# Reshaping a nanobody against a bacterial FeoA-like domain

A methionine, with its long and flexible sulfur-bearing side chain, sits on a helix beside a glutamate and several nonpolar neighbors. It marks the site on our target, a bacterial ferrous iron transporter FeoA-like domain-containing protein. All the structures and binding outcomes here are computer predictions, not laboratory measurements.

Target sequence: MSIGVAGPDLSARMSSASPIPLAELPDGQWATVADIPVPQDRADHDLVLRLMELGFVPGERVRIVAEGLGRRDPLAVRVGRSTFALRHHEAALILVNVHP

Starting nanobody: QVQLVESGGGSVQAGGSLRLSCAASGYTISQIFFAWFRQAPGKGDERVAVISPSGGSTNYADSVKGRFTISQDNAKNTVYLQMNSLKPEDTALYYCASLVITESGRFQWNWGQGTQVTVSS

In silico complex, binder last:
Amino acid sequence: MSIGVAGPDLSARMSSASPIPLAELPDGQWATVADIPVPQDRADHDLVLRLMELGFVPGERVRIVAEGLGRRDPLAVRVGRSTFALRHHEAALILVNVHP
Amino acid sequence: QVQLVESGGGSVQAGGSLRLSCAASGYTISQIFFAWFRQAPGKGDERVAVISPSGGSTNYADSVKGRFTISQDNAKNTVYLQMNSLKPEDTALYYCASLVITESGRFQWNWGQGTQVTVSS
């Protein structure tokens, strides 16, 4: 069977932007969860584990639901087919790579 | 170190089923997140399914939801991907992945070598 893929994936080479906290993702913008820093604070570590249980794992697509009012605490965050209300602090624990 | 050994790939006609296995060593599978990813020709990696440590939470890509099921067997320390109603577009190299903590203090996927699935029309 031929794998058939020509050359290296140029999109990976062109993706040089640093990840940002999910809390800073503009409304309506799609992003992908990046590698998640392990919090040193135990409460934050537990929060990250709970967010991963909800689907916020590296490689998952996310988006801030735009409500037209510009309110961002709590943030309505779409992950998979679910939407969750995250406090700003919770959303700050997850890093994302913004889609072009 | 965690080692992941995938098996169960192969060729199947459209509409068929396959079950992929991921044997883990170095960890108890009920203590870490696992995922299946795939890479098809001309495409980047796609997250197919994720299972939480206890097995209580699963997440699927839209393209496979309702057809694929991720599961775990703690007695065999093995994670599975049951793939039903296979389509030619499911043809890909499938990798098992475990969520590990890197030396730089980040949660990151640790990959197996992959197993090929080919679905013919």

Numbering runs sequentially along each chain, without an antibody numbering scheme. Every replacement is in the binder, and each trial modifies and is compared with the best design so far, called the reference.

## F33I, S57N and N59F

The binder's Phe33, in CDR1, rests against the target's Met52 and Glu53. In CDR2, Ser57 hydrogen-bonds to the Glu53 backbone and Asn59 grazes the same region. Does predicted binding survive F33I, S57N and N59F intact?

No, it weakens. The binder shifts, Ile33 keeps only Met52, and Asn57 loses the hydrogen bond. Phe59 reaches the target's Leu54, which apparently cannot offset the loosened hold on Glu53.

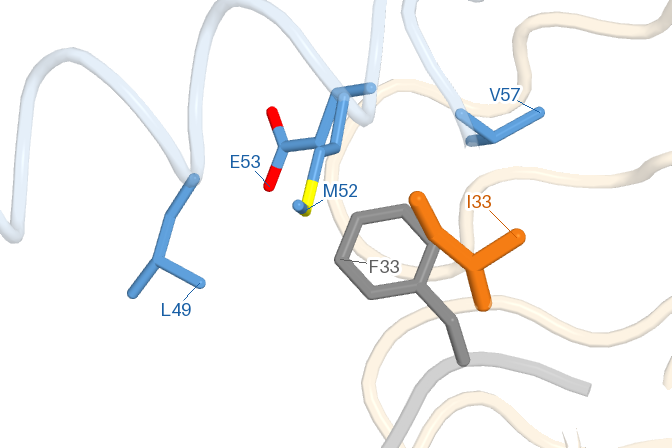
F33I near the target's Met52 and Glu53, with the old side chain gray, the new one orange and target residues blue. The close-ups each come from a single predicted structure, whose polar contacts are dashed; the text follows the consensus of the predictions, so the two can differ.

## F33L, S52P and I101M

Like Phe33, the binder's Ser52 in CDR2 touches the target's Glu53, while Ile101 in CDR3 meets the target's Val38. With F33L, S52P and I101M, is the nanobody predicted to bind more tightly or more loosely?

Far more loosely. No reliable binding arrangement emerges, so the loss cannot be traced to one replacement.

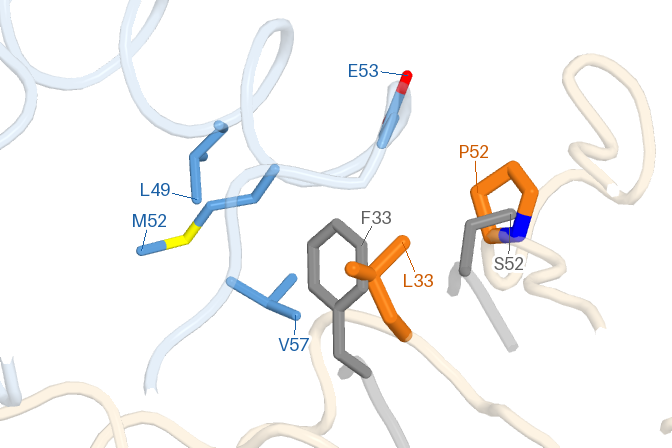
F33L and S52P beside the target's Leu49, Met52, Glu53 and Val57.

## F33L

Leucine is nonpolar like Phe33 but lacks the ring that spans the target's Met52 and Glu53. Is predicted binding impaired by F33L alone?

Yes, severely. Leu33 retains only Met52, the binder moves, and Ser57 loses its hydrogen bond to the target. A broad, flat ring probably seats this helix in a way a branched chain cannot.

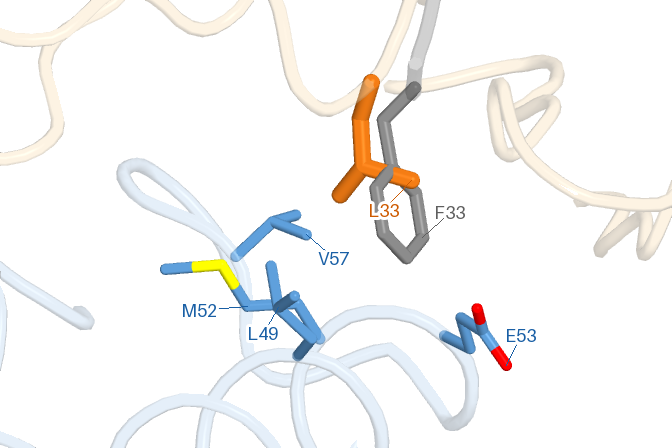
F33L beside the target's Leu49, Met52, Glu53 and Val57.

## N59W, R106V and F107L

The binder's Asn59 only skims the target. In CDR3, Arg106 lies against the target's Asp35 and Pro37, and Phe107 nestles among Ile36, Val38, Val48 and Met52, bonding backbone to backbone with Ile36. Would N59W, R106V and F107L be worth keeping?

No, predicted binding declines sharply, leaving no trustworthy complex. Leucine may underfill the hydrophobic pocket, though its effect is not isolated.

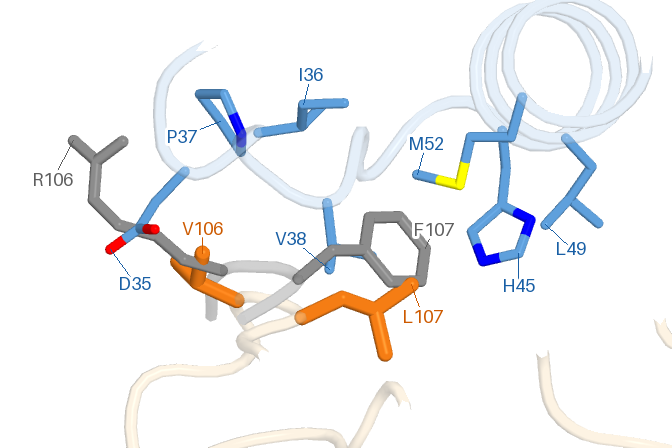
F107L and R106V laid onto the reference pose, near the target's Asp35, Ile36, Pro37, Val38 and Met52.

## F33H and I101L

The binder's Phe33 covers the target's Met52 and Glu53, and Ile101 touches Val38. Does modelled binding survive F33H and I101L intact?

No, it weakens greatly, and the binder cannot be placed with confidence. Histidine's smaller, polar ring may suit methionine poorly, but Leu101 could also be responsible.

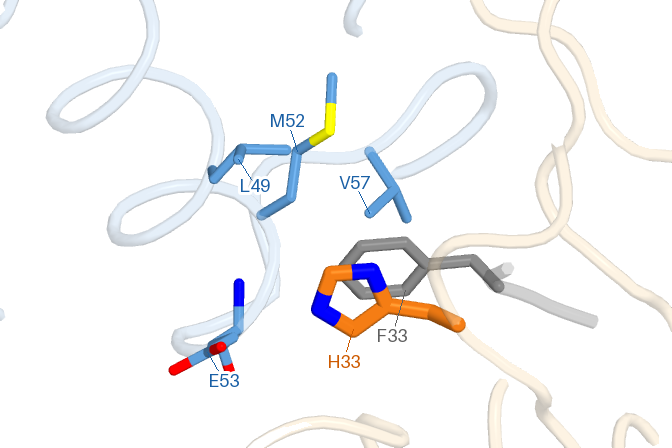
F33H near the target's Leu49, Met52, Glu53 and Val57.

## S57H and R106W

The binder's Ser57 bonds to the backbone of the target's Glu53, and Arg106 contacts Asp35 and Pro37. Do S57H and R106W make predicted binding tighter or looser?

Looser. Yet His57 keeps the hydrogen bond and leans on Glu53, while Trp106 adds the target's Ile36 and Leu95. These contacts do not explain the decline.

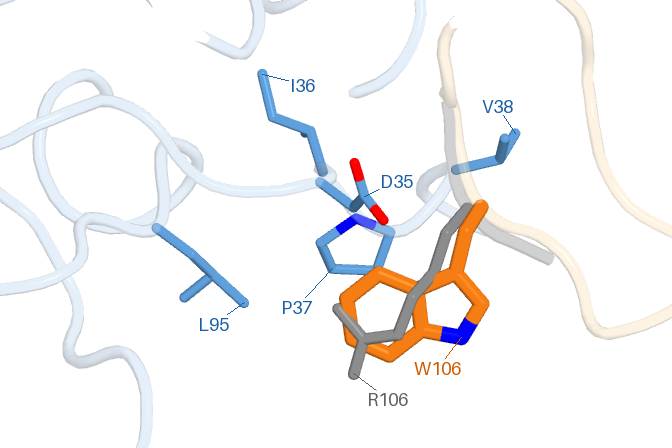
R106W beside the target's Asp35, Ile36, Pro37 and Leu95.

## P53Y, R106Y and F107Y

The binder's Pro53, in CDR2, brushes the target's Glu53. Arg106 sits by the target's Asp35 and Pro37, and Phe107 fills the pocket beside Met52. Is computed binding impaired by P53Y, R106Y and F107Y?

Yes, it is. Tyr53 finds no steady partner, although Tyr106 adds the target's Ile36 and Tyr107 hydrogen-bonds to its His45. The binder shifts and Ser57 loses its bond to Glu53, perhaps outweighing those gains.

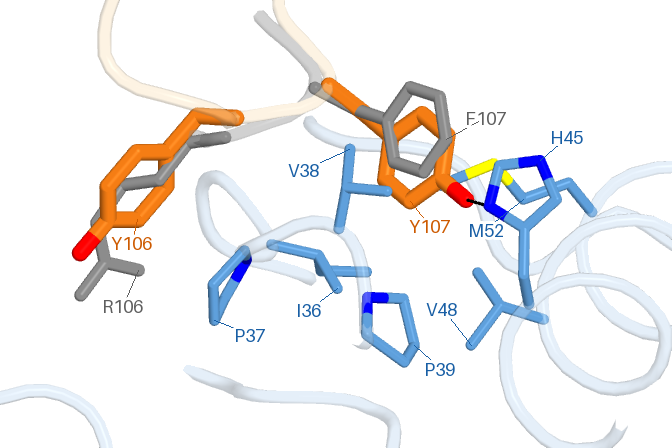
F107Y and R106Y among the target's Ile36, Pro37, Val38, His45 and Met52.

## Q108R

The binder's Gln108, in CDR3, touches and hydrogen-bonds to the target's Asp35. Would Q108R be worth keeping?

Yes, predicted binding improves, and this variant becomes the reference. Arg108 forms a salt bridge with Asp35, and the binder's Trp111 gains contact with the target's Leu10. Pairing a positive charge with the acidic side chain is the likely benefit.

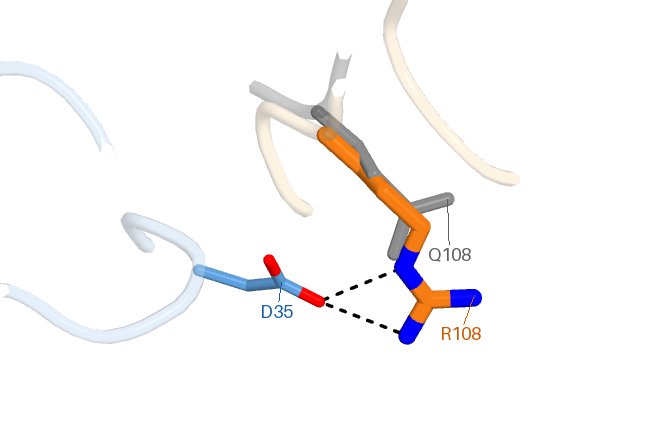
Q108R beside the target's Asp35.

## I101P

The binder's Ile101 makes a nonpolar contact with the target's Val38. Does predicted binding survive I101P intact?

No, it weakens. Pro101 scarcely reaches Val38, although the binder's Leu99 picks up the target's Val57. Proline's short ring probably covers less of Val38, and it may also constrain the loop.

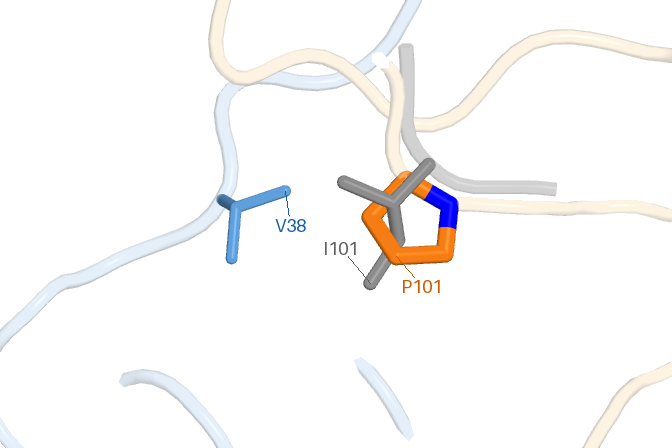
I101P beside the target's Val38.

## F34T and R106H

The binder's Phe34, in CDR1, has no lasting target contact. Arg106 now lies along the target's Asp35, Ile36 and Pro37 and bonds to the Asp35 backbone. With F34T and R106H, is binding expected to be tighter or looser?

Tighter, so both are carried forward. Thr34 stays off the target, His106 keeps the packing without the hydrogen bond, and the binder's Tyr95 reaches the target's Ala6. The contacts offer no clear explanation, and neither replacement can claim the credit alone.

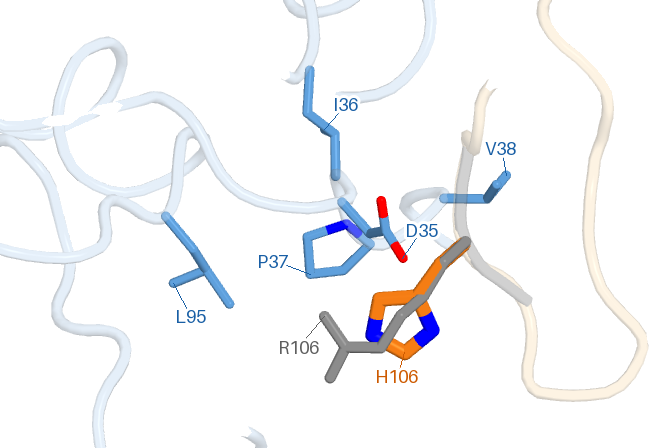
R106H beside the target's Asp35, Ile36 and Pro37.

## F107Y

The binder's Phe107 occupies the pocket formed by the target's Ile36, Val38, Val48 and Met52. Is predicted binding impaired by F107Y alone?

No, it is about the same, and the reference stands. Tyr107 keeps those contacts and hydrogen-bonds to the target's His45, but framework contacts with the target's Ala6, Pro8 and Asp9 disappear. Gain and loss may cancel.

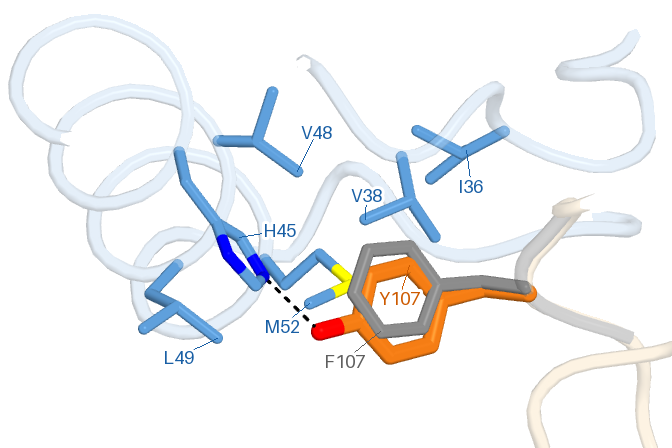
F107Y among the target's Ile36, Val38, His45, Val48 and Met52.

## I101L and G105L

In CDR3, Ile101 touches the target's Val38 and Gly105 bonds to it backbone to backbone. Would I101L and G105L be worth keeping?

No, predicted binding falls steeply. Both interactions persist, and only the contact between the binder's Tyr95 and the target's Ala6 is lost, which hardly explains the drop. Leucine might strain a loop shape that glycine adopts easily.

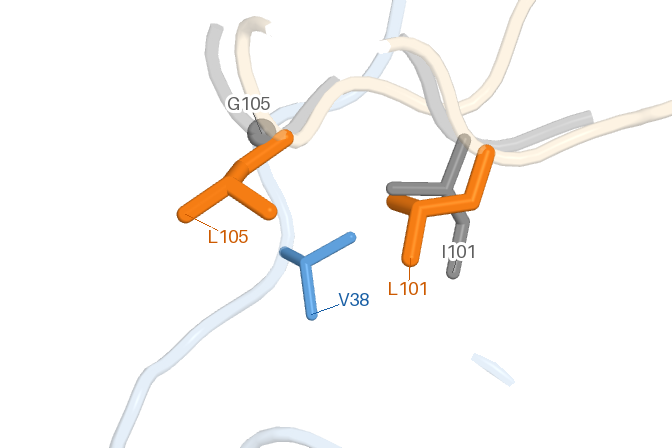
G105L and I101L around the target's Val38.

## V100I, H106R and R108Q

The binder's Val100, in CDR3, has no steady target partner. His106 lines the target's Asp35 through Pro37, and Arg108 pairs with Asp35. Does modelled binding survive V100I, H106R and R108Q intact?

No, it weakens. Ile100 stays off the target, Arg106 bonds to the Asp35 backbone but loses Ile36, and Gln108 offers just a neutral hydrogen bond. Losing the salt bridge is a plausible cause, consistent with the effect of Q108R alone.

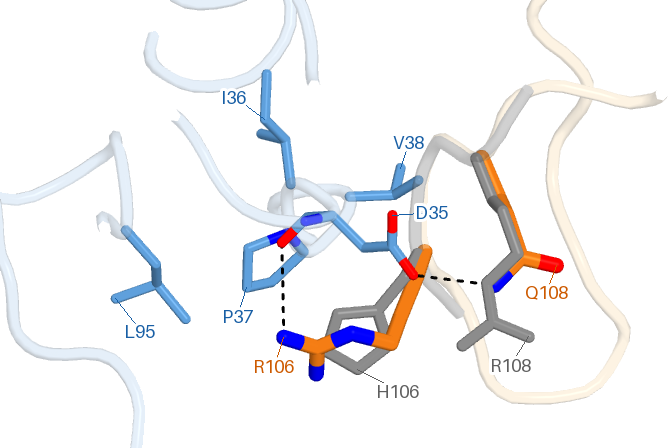
H106R and R108Q near the target's Asp35, Ile36 and Pro37.

## N59L, G105N and F107Y

The binder's Asn59 now bonds to the backbone of the target's Glu53, Gly105 bonds to Val38, and Phe107 sits in the hydrophobic pocket. Do N59L, G105N and F107Y make predicted binding tighter or looser?

Tighter, and all three join the reference. Leu59 gives up its hydrogen bond and only skims the target. Asn105 keeps the backbone pairing, adds another bond to the Val38 backbone and rests against that residue, while Tyr107 reaches the target's His45. F107Y alone changed little, so the gain probably involves the other replacements or the combination.

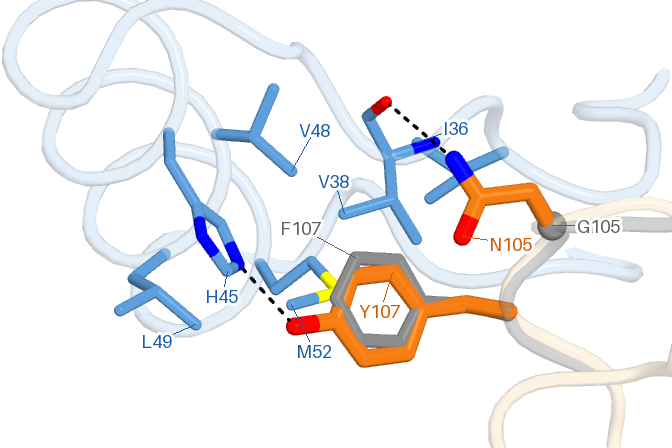
F107Y and G105N near the target's Ile36, Val38, His45 and Met52.

## N105G and H106R

The binder's Asn105 grips the target's Val38, and His106 runs along Asp35 through Pro37. Is computed binding impaired by N105G and H106R?

No, it is roughly preserved, and the reference is retained. Gly105 keeps only the backbone pairing, and Arg106 touches the same residues as histidine did. Asparagine's extra contacts therefore seem dispensable here.

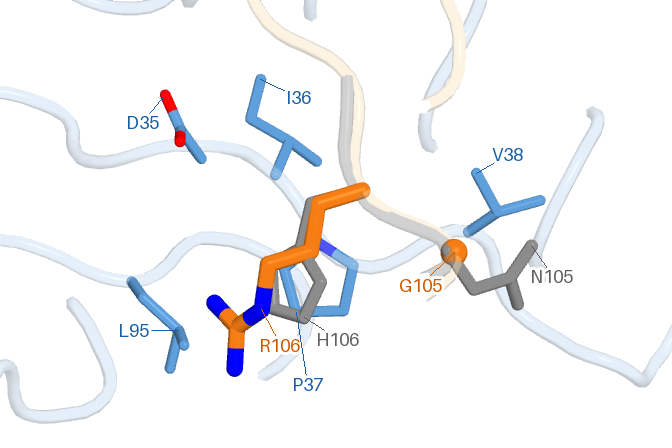
H106R and N105G near the target's Asp35, Ile36, Pro37 and Val38.

## H106S and W109I

The binder's His106 covers the target's Asp35 through Pro37. Trp109, also in CDR3, lies against the target's Val57 and Pro58 and bonds to the Pro58 backbone. Would H106S and W109I be worth keeping?

No, predicted binding drops heavily, with no dependable complex. Isoleucine has neither tryptophan's broad face nor its hydrogen-bonding ring nitrogen, though the small Ser106 may contribute too.

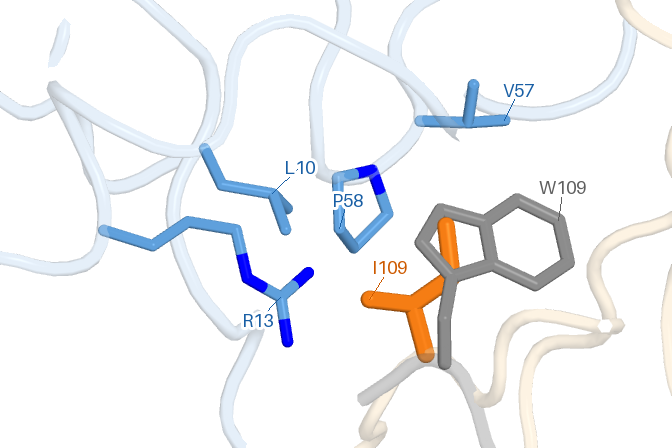
W109I near the target's Leu10, Arg13, Val57 and Pro58.

## F33I, N105D and W109T

The binder's Phe33 meets the target's Met52 and Glu53, Asn105 holds Val38, and Trp109 covers Val57 and Pro58. Does predicted binding survive F33I, N105D and W109T intact?

No, it weakens drastically, and the binder's position becomes uncertain. Removing two aromatic contacts while adding a charge is probably too disruptive, but the effects cannot be separated.

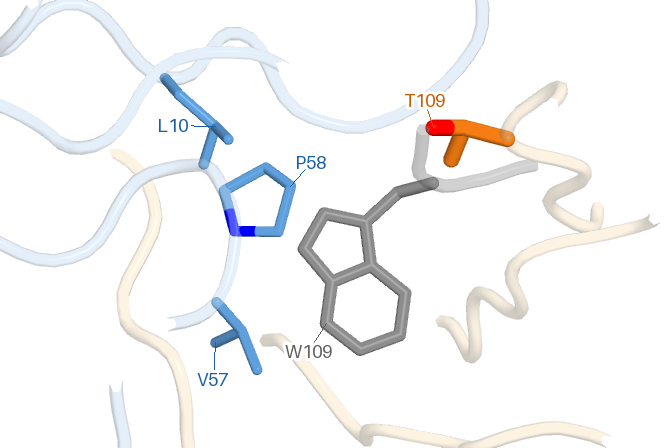
W109T laid onto the reference pose, near the target's Leu10, Val57 and Pro58.

## S52F, S57V and Y107E

The binder's Ser52 now grazes the target's Glu53, Ser57 rests against it, and Tyr107 fills the pocket beside Met52. With S52F, S57V and Y107E, is binding expected to be tighter or looser?

Much looser, and no convincing arrangement appears. Burying glutamate among nonpolar side chains would be costly, although the larger CDR2 residues could also interfere.

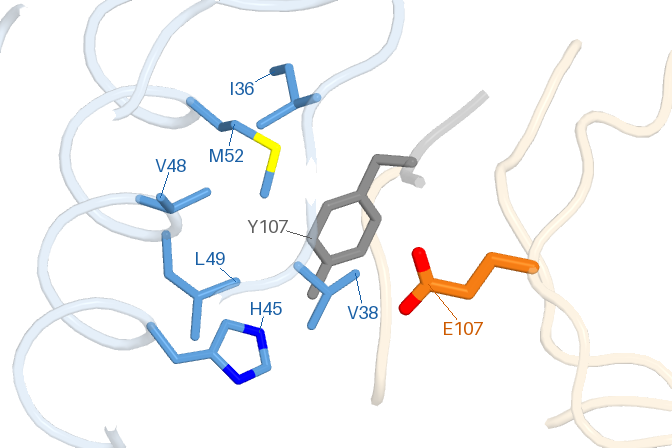
Y107E laid onto the reference pose, among the target's Ile36, Val38, His45, Val48 and Met52.

## F33I

The binder's Phe33 still spans the target's Met52 and Glu53. Is predicted binding impaired by F33I alone?

Yes, severely. Like leucine, isoleucine keeps Met52 and loses Glu53, suggesting that the ring's shape matters beyond its hydrophobicity.

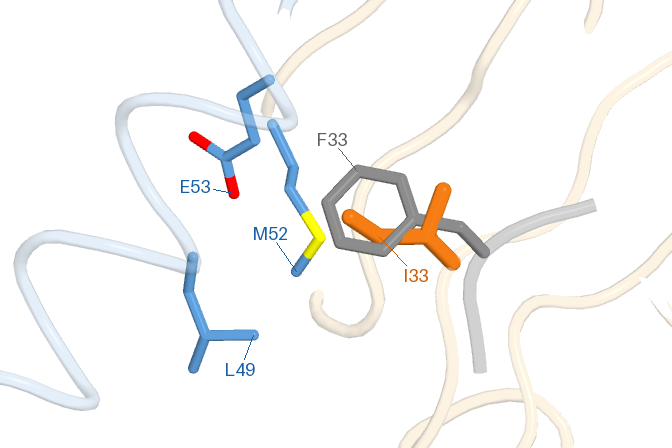
F33I beside the target's Leu49, Met52 and Glu53.

## What this target wants from a binder

The best design carries F34T, N59L, G105N, R106H, F107Y and Q108R. It is predicted to bind far better than the starting nanobody, with a confidently modelled interface.

Final sequence: QVQLVESGGGSVQAGGSLRLSCAASGYTISQIFTAWFRQAPGKGDERVAVISPSGGSTLYADSVKGRFTISQDNAKNTVYLQMNSLKPEDTALYYCASLVITESNHYRWNWGQGTQVTVSS

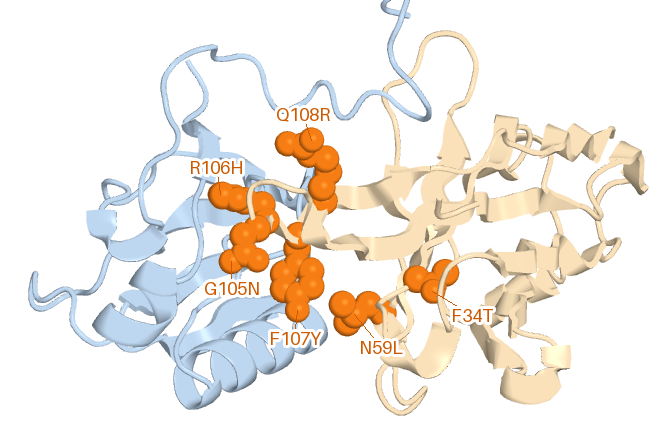
The whole final complex, with the target pale blue, the binder pale orange and side chains that differ from the start as orange spheres.

The predictions favor aromatic side chains around the target's Met52: phenylalanine at binder position 33, and phenylalanine or tyrosine at 107, in the pocket shared with Ile36, Val38 and Val48. They also favor Trp109 over the target's Val57 and Pro58, though it was only replaced alongside other residues.

Along the target's Asp35 to Val38 stretch, the favored binder has Arg108 for the salt bridge, Ile101 against Val38, and backbone hydrogen bonds from positions 105 and 107. Glycine or asparagine suits 105, and histidine or arginine suits 106. The final model also keeps framework salt bridges, never varied here, from the binder's Arg47 to the target's Glu60 and from its Asp62 to the target's Arg81.

The predictions argue most clearly against branched aliphatic residues at binder position 33 and proline at 101. Combined replacements also warn against leucine at 101 or 105, removing the ring at 107 or 109, and adding bulk merely to gain contacts.